The binder covers a patch of β-strands and adjoining loops on a cupin domain-containing protein from Thermodesulfobacteriota. This surface is largely nonpolar, with scattered polar and charged side chains. The binder is an 88-residue miniprotein that meets it with its third strand and second helix. All structures and binding effects described here are computed, and none has been measured.

Target sequence: MAYKDKTIIRTDDVSVRQMFLEVGAEVPWHVHTQVVDTMYCLQGEMKVELADPQETTVLSVGERCEISVGRPHRVSAAGTEPVSYLLIQGVGKYDFQKI

Starting binder sequence: KKKKKKIKNLISILLTPRPGVTVDYTLKNGRATITITFKDKNGKKRKIEIDDLDFDDDDDDDDDDDDDARILAYALMILDVIRLILSQ

Predicted complex (target, then binder):
């Protein structure tokens, strides 16, 4: 159920990773207290679930989602295919607070 | 060859002039390296090199719609990176 990642860009101000999710894998519910997440789907159909307020969106290849600081979210494969996506995190100190 | 044209189109989009930012590219053995040169908030010249993008060399006659969407996502990601760098 683990995700995999590959670092593409890492600076003091911004990082970009490519994330890989097999079917059944997830990035579990969590929140970032200082960074905004921007995601671009590269492969498959990715489901992004958000809270405060509750929202679910599915990204196809090329589609973008932005998650505000402090907003809880979870990412998983929406369909029967593996998912990969670009994860851009910038401005602020990175943390990962699992809920 | 189709992937090389798509990479070149991505780079031409990124080469649109921006104050304080230069984007250069090289293409070697089917692998593109994109270099972003900028001045940080302190006026110091900084450089970011991007060479791990998965421009899958797809020689099959596959559906190009996903390839086009993927190339656009890379371009937009690079533009987001530039925006974040300039905003501090």
């Amino acid at each position: 159920m683990a995700y995999k990642d590959k670092t593409i860009i890492r600076t003091d101000d911004v990082s970009v990773r490519q994330m890989f999710l097999e079917v059944g894998a997830e990035v579990p519910w969590h929140v970032h207290t200082q960074v905004v997440d921007t995601m671009y789907c590269l492969q498959g159909e990715m489901k992004v679930e958000l809270a405060d307020p509750q929202e679910t969106t599915v990204l196809s290849v090329g589609e973008r989602c932005e998650i505000s600081v402090g907003r809880p979210h979870r990412v998983s494969a929406a369909g029967t295919e593996p998912v990969s996506y670009l994860l851009i995190q910038g401005v602020g100190k990175y943390d990962f607070q699992k809920i | 060859k189709k992937k090389k044209k798509k990479i070149k189109n991505l780079i031409s989009i990124l080469l649109t002039p921006r104050p304080g930012v230069t984007v250069d590219y090289t293409l070697k053995n089917g692998r593109a390296t994109i270099t972003i040169t900028f001045k940080d908030k302190n006026g110091k010249k900084r450089k970011i090199e991007i060479d791990d993008l998965d421009f899958d060399d797809d020689d099959d006659d596959d559906d190009d719609d996903d390839d086009d969407a993927r190339i656009l996502a890379y371009a937009l990601m690079i533009l987001d990176v530039i925006r974040l760098i300039l905003s501090q």

Each variant is compared with the working design, the best binder obtained up to that point. Substitutions are always made in the binder.

## Positions 48 and 77

Bearing the substitutions isoleucine 48 to asparagine and methionine 77 to glutamine, the binder is predicted to bind much less strongly. In the starting design, strand residue Ile48 rests on target Ile9, while helix residue Met77 lies among target Val16, Tyr40, Leu86 and Ile88. The variant has no reliable bound structure. Both new amides would be costly to bury against nonpolar groups, so either could be responsible.

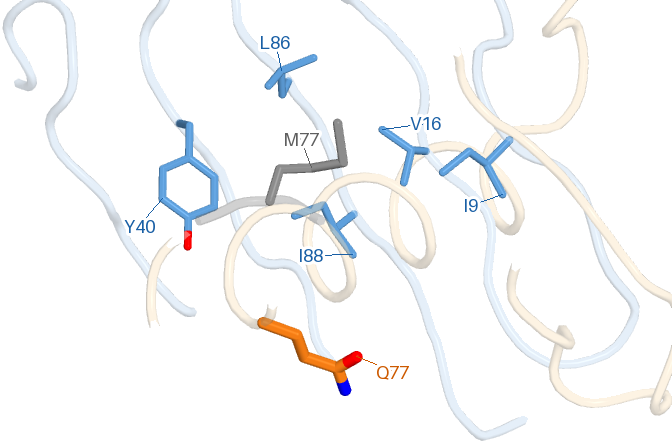
Methionine 77 to glutamine, overlaid on the earlier pose near target Val16, Tyr40, Leu86 and Ile88, with the old side chain gray, the new one orange and target residues blue. Dashes in these pictures mark polar contacts in a single prediction; the text follows the consensus of the predictions, so the two can differ.

## Position 84

The leucine 84 to phenylalanine variant probably binds the target far worse. Leu84, late in the helix, contacts target Val14 and Val91, whereas the phenylalanine variant cannot be placed with confidence. Since both side chains are hydrophobic, the likely difficulty is the size and rigidity of the ring.

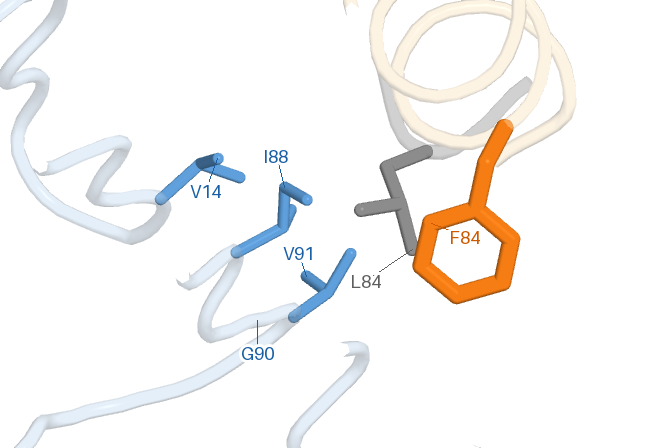
Leucine 84 to phenylalanine, with target Val14, Ile88 and Val91.

## Positions 81 and 84

With valine 81 to phenylalanine and leucine 84 to phenylalanine, the predicted association is much weaker than in the working design. Both original residues touch target Val14, and no convincing complex emerges with rings in their place. Phe84 is damaging by itself, so the effect of Phe81 remains unknown.

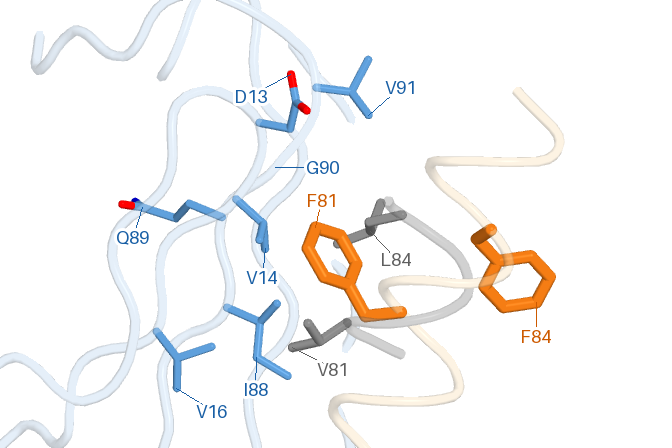
Valine 81 and leucine 84 to phenylalanine, overlaid on the earlier pose near target Val14, Val16, Ile88 and Val91.

## Positions 51 and 76

In this binder, aspartate 51 to histidine together with leucine 76 to asparagine boosts predicted binding. Asp51 has no steady partner, but His51 forms a backbone-to-backbone hydrogen bond with target Ile8, as paired strands do. In the helix, Asn76 lies against target Tyr40 just as leucine does, and binder Ile85 now reaches target Val14. Closer strand pairing may explain the gain, although the substitutions are not tested separately. This variant becomes the working design.

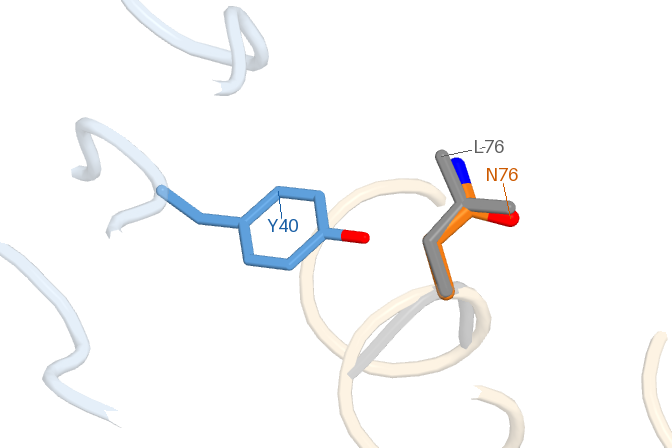
Leucine 76 to asparagine, with target Tyr40.

## Positions 52 and 77

For aspartate 52 to glutamate with methionine 77 to arginine, the prediction is far poorer binding. Asp52 holds target Lys6 through a backbone hydrogen bond and a salt bridge, and the variant yields no dependable structure. Glutamate preserves the negative charge, whereas arginine brings a charge into the nonpolar surroundings of Met77, making it the more plausible cause.

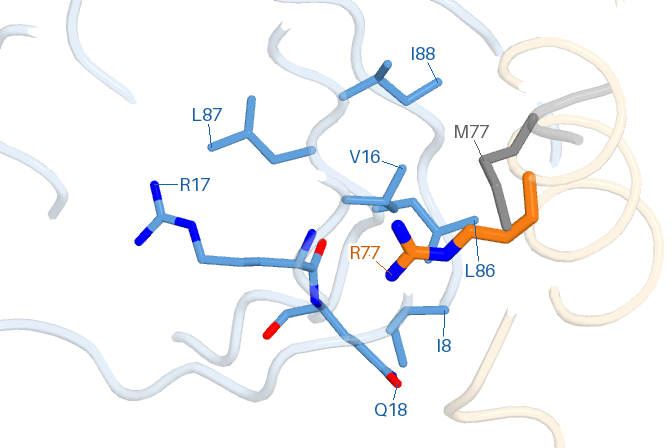
Methionine 77 to arginine, overlaid on the earlier pose near target Val16, Leu86 and Ile88.

## Position 51

Bearing histidine 51 to isoleucine, the binder is expected to bind with essentially unchanged strength. The hydrogen bond to target Ile8 persists, consistent with an interaction that uses the backbone and needs no imidazole ring. The working design keeps His51.

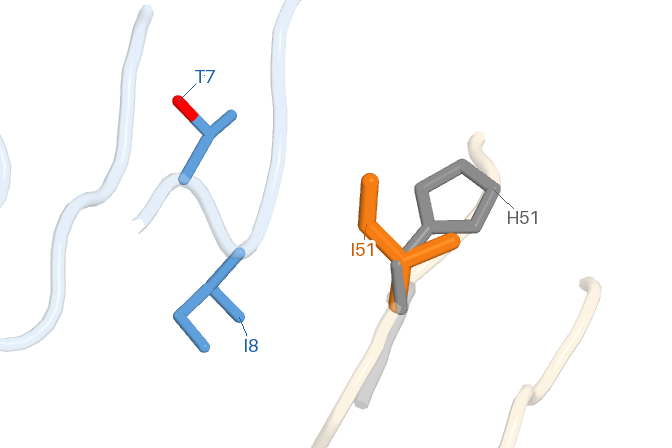
Histidine 51 to isoleucine, with target Thr7 and Ile8.

## Positions 77 and 81

The variant combining methionine 77 to valine and valine 81 to isoleucine probably binds much worse. Val81 touches target Ile9 and Val14 in the working design, but the variant's placement is uncertain. Both substitutions are nonpolar, so hydrophobicity alone is evidently insufficient. A short, branched valine may fail to span the space that Met77 fills, and Ile81 may add crowding.

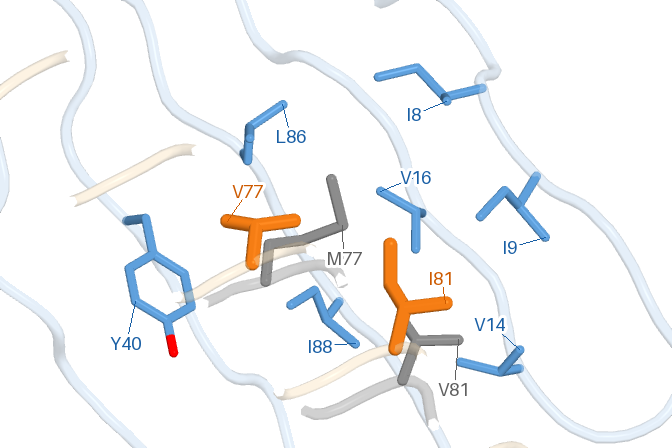
Methionine 77 to valine and valine 81 to isoleucine, with target Ile9, Val14, Val16, Tyr40 and Ile88.

## Positions 50 and 77

With isoleucine 50 to leucine and methionine 77 to aspartate, the modelled association is far weaker than in the working design. Ile50 normally lies against target Ile9, but no trustworthy arrangement is found for this variant. Leucine is a conservative replacement, so a short carboxylate facing the target's hydrophobic residues is the likelier cause.

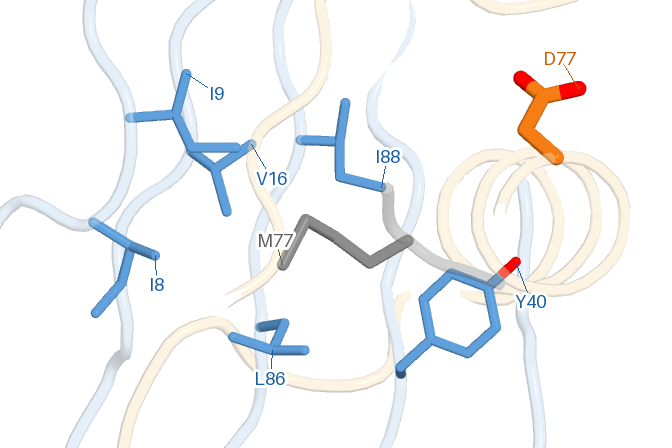
Methionine 77 to aspartate, overlaid on the earlier pose near target Val16, Tyr40, Leu86 and Ile88.

## Positions 70 and 73

Together, arginine 70 to asparagine and alanine 73 to glycine reduce predicted binding. Arg70 hydrogen bonds to the backbone of target Leu42, which the shorter asparagine only grazes. Ala73 sits against target Tyr40, whereas glycine merely brushes target Leu42 and Leu86. Either loss could matter, and glycine may also destabilize the helix.

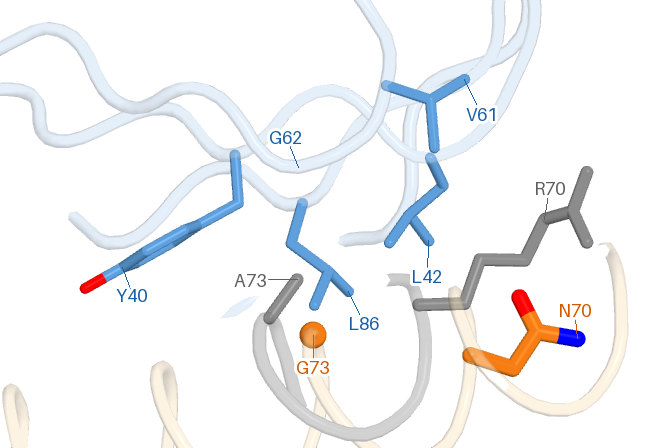
Arginine 70 to asparagine and alanine 73 to glycine, with target Tyr40, Leu42 and Leu86.

## Position 73

For alanine 73 to arginine, the prediction is a large loss of binding. The contact between the alanine methyl group and target Tyr40 gives way to a complex that cannot be modelled reliably. The helix probably approaches the target too closely here to accommodate a long, charged side chain.

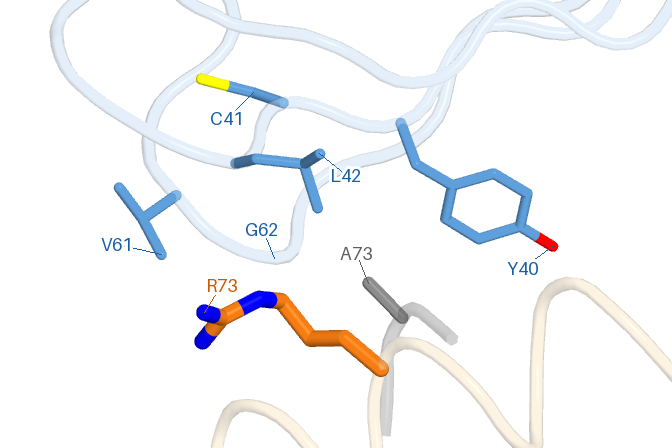
Alanine 73 to arginine, with target Tyr40, Cys41 and Leu42.

## Positions 73 and 77

Bearing alanine 73 to phenylalanine and methionine 77 to phenylalanine, the binder is predicted to bind much less strongly. The original residues lie one helical turn apart and both contact target Tyr40. The variant has no well-defined binding mode, which suggests overcrowding, although neither ring can be singled out.

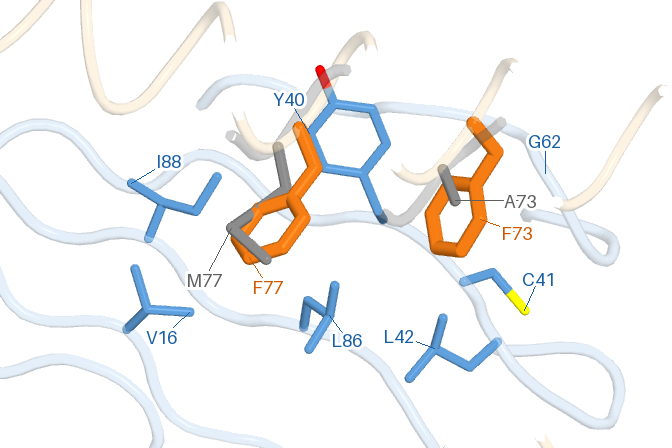
Alanine 73 and methionine 77 to phenylalanine, with target Tyr40, Leu42, Leu86 and Ile88.

## Positions 54 and 74

The variant with aspartate 54 to glutamate and tyrosine 74 to methionine probably binds about equally well. Glu54 retains the strand's salt bridge to target Lys6, adding packing there and a backbone hydrogen bond to target Gln18. In the helix, Met74 keeps tyrosine's contact with target Leu42 but loses that with Leu86. These differences may offset one another, and neither substitution is retained.

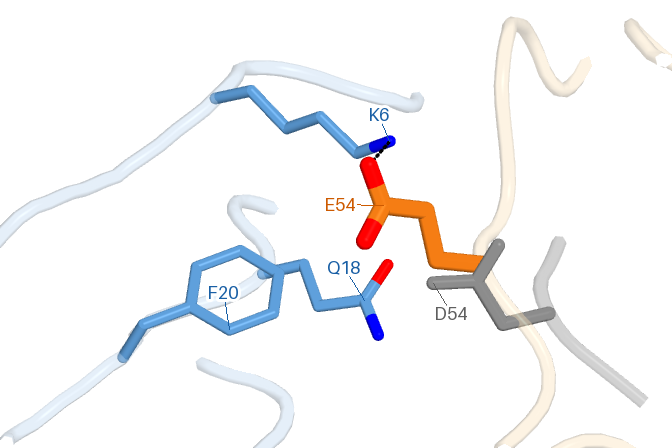
Aspartate 54 to glutamate, with target Lys6, Gln18 and Phe20.

## Positions 74 and 77

With tyrosine 74 to histidine and methionine 77 to serine, the computed association is much weaker than in the working design. Tyr74 and Met77 share target Leu86 as a partner, and the variant finds no credible position on the target. Both replacements are smaller and more polar, and probably leave this hydrophobic area poorly covered.

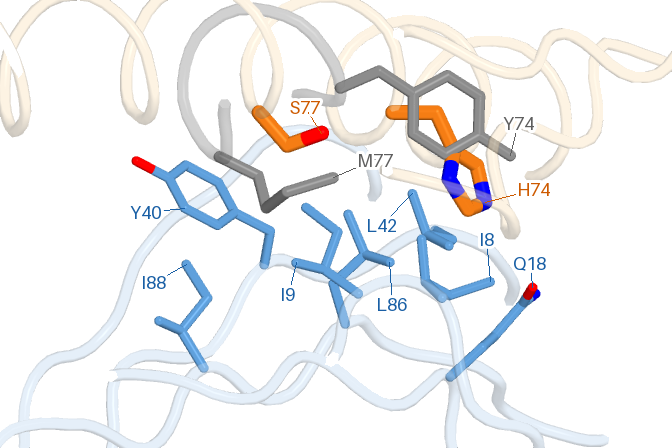
Tyrosine 74 to histidine and methionine 77 to serine, overlaid on the earlier pose near target Tyr40, Leu42, Leu86 and Ile88.

## Positions 48 and 88

In this binder, isoleucine 48 to leucine with glutamine 88 to phenylalanine does not appreciably alter predicted binding. Leu48 preserves the aliphatic contact with target Ile9. At the C-terminus, Gln88 touches target Asp13 and Val91, while phenylalanine touches only Val91. The salt bridge from binder Arg46 to target Asp13 also disappears without evident net cost. The working design is unchanged.

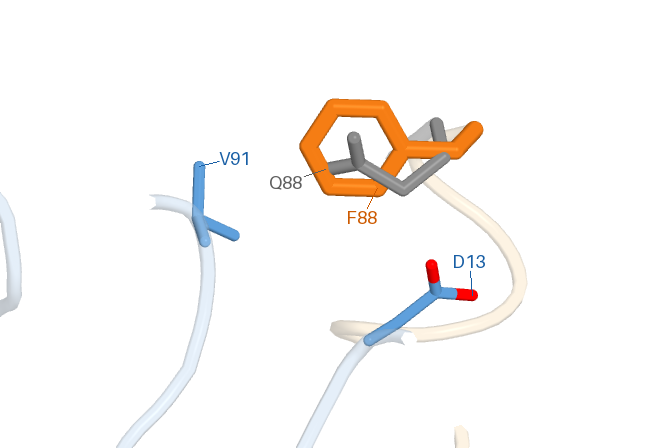
Glutamine 88 to phenylalanine, with target Asp13 and Val91.

## Positions 49 and 54

For glutamate 49 to glutamine with aspartate 54 to glutamate, the prediction is much the same binding. Either side chain at strand position 49 only skims target Ile8 and Ile9. This time Glu54 makes no steady contact, so the salt bridge from this position to target Lys6 appears dispensable. The variant is not carried forward.

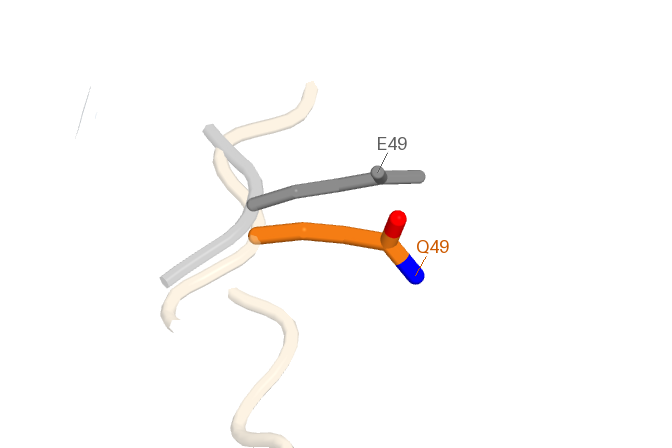
Glutamate 49 to glutamine, with no target residue close enough to be drawn.

## Positions 81 and 88

Bearing valine 81 to isoleucine and glutamine 88 to serine, the binder is expected to bind less strongly. Ile81 adds target Val16 to its contacts with Ile9 and Val14, but binder Met77 loses touch with target Tyr40. Ser88 hydrogen bonds to target Asp13 and gives up Val91. The extra bulk at position 81 may displace the helix, though the serine could also contribute.

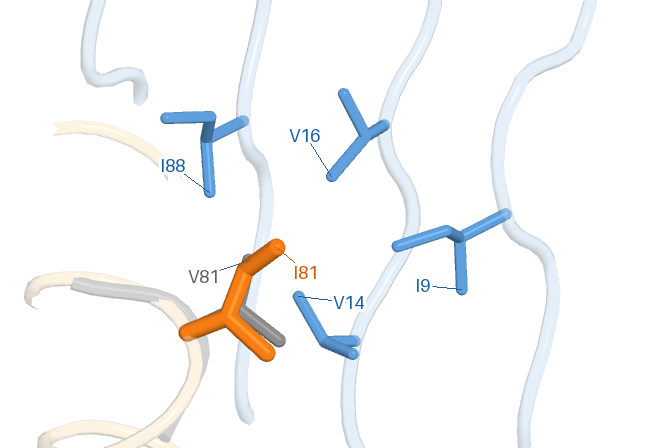
Valine 81 to isoleucine, with target Ile9, Val14, Val16 and Ile88.

## Positions 49 and 80

The variant with glutamate 49 to alanine and aspartate 80 to serine probably binds about as well as the working design. Position 49 remains marginal to the interface. Helix residue Asp80 hydrogen bonds to target Tyr40 and forms a salt bridge with target Arg64, and serine does neither. These interactions may only just repay the cost of removing water from the charged groups. Neither substitution is kept.

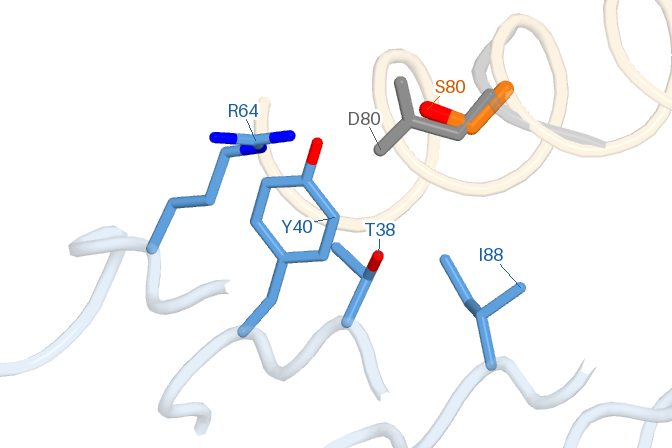
Aspartate 80 to serine, with target Tyr40, Arg64 and Ile88.

## Positions 33 and 50

With threonine 33 to asparagine and isoleucine 50 to valine, the predicted association is stronger than in the working design. Position 33, in the second strand, has no steady target contact before or after. Val50 still rests on target Ile9, while binder His51 gains packing against target Ile8 and binder Asp66 against target Val61. The smaller valine may let the strand settle closer, but its effect is not isolated. The gain comes despite binder Arg31 approaching the like-charged target Lys6. This variant becomes the working design.

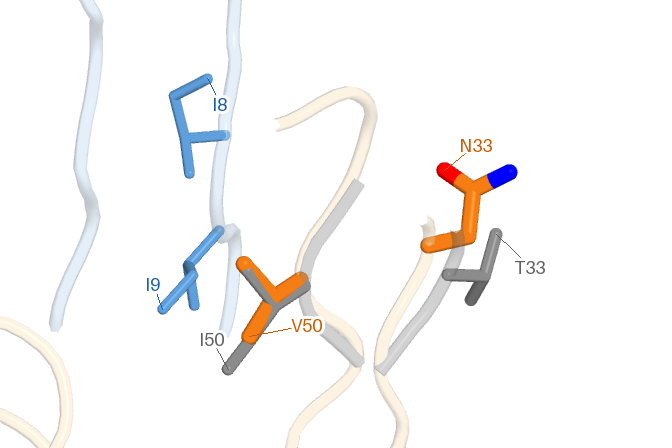
Threonine 33 to asparagine and isoleucine 50 to valine, with target Ile8 and Ile9.

## Position 17

In this binder, proline 17 to alanine improves predicted binding. Neither residue makes steady contact with the target, so the contacts do not explain the result. Position 17 belongs to the first helix, where alanine restores a backbone NH group and may favor the binder's own fold. The substitution is retained.

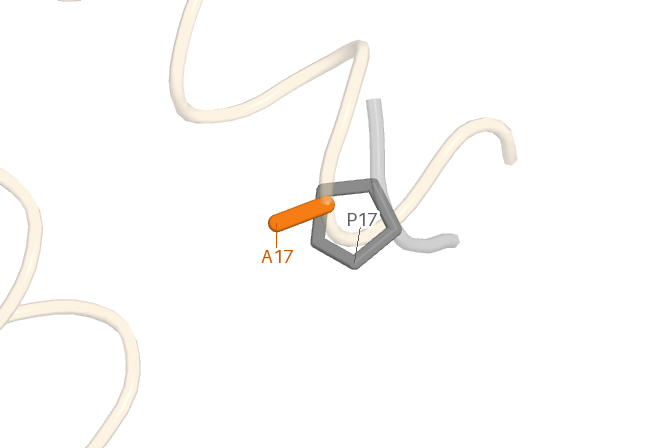
Proline 17 to alanine, with no target residue close enough to be drawn.

## The resulting design

The best design overall carries Ala17, Asn33, Val50, His51 and Asn76. Its interface is modelled with confidence, and it is predicted to bind far better than the starting design.

Final binder sequence: KKKKKKIKNLISILLTARPGVTVDYTLKNGRANITITFKDKNGKKRKIEVHDLDFDDDDDDDDDDDDDARILAYANMILDVIRLILSQ

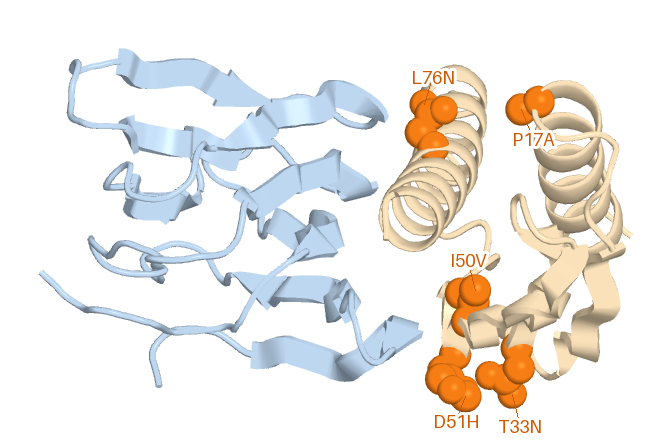
The final complex, with the target pale blue, the binder pale orange and side chains that differ from the start as orange spheres.

## What the target asks of a binder

The predictions favor a strand that hydrogen bonds through its backbone to target Lys6 and Ile8, with aliphatic side chains at binder positions 48 and 50 covering target Ile9. Isoleucine or leucine serves at 48, the best design has valine at 50, and histidine or isoleucine serves at 51.

On the helix, they favor a long, flexible, nonpolar methionine at binder position 77, reaching target Val16, Tyr40, Leu86 and Ile88. Every variant replacing it is predicted to bind far worse, although each also carries another substitution. Around it, the preferred binder residues are a small alanine at 73 against target Tyr40, a sizeable hydrophobic residue at 74 over target Leu42, and valine at 81 and leucine at 84 by target Val14. Binder positions 49, 54 and 80 appear more permissive.

The clearest substitutions to avoid are arginine at 73 and phenylalanine at 84, each sufficient for a large predicted loss. More broadly, the predictions disfavor added bulk along the helix face and polar or charged groups at its hydrophobic center.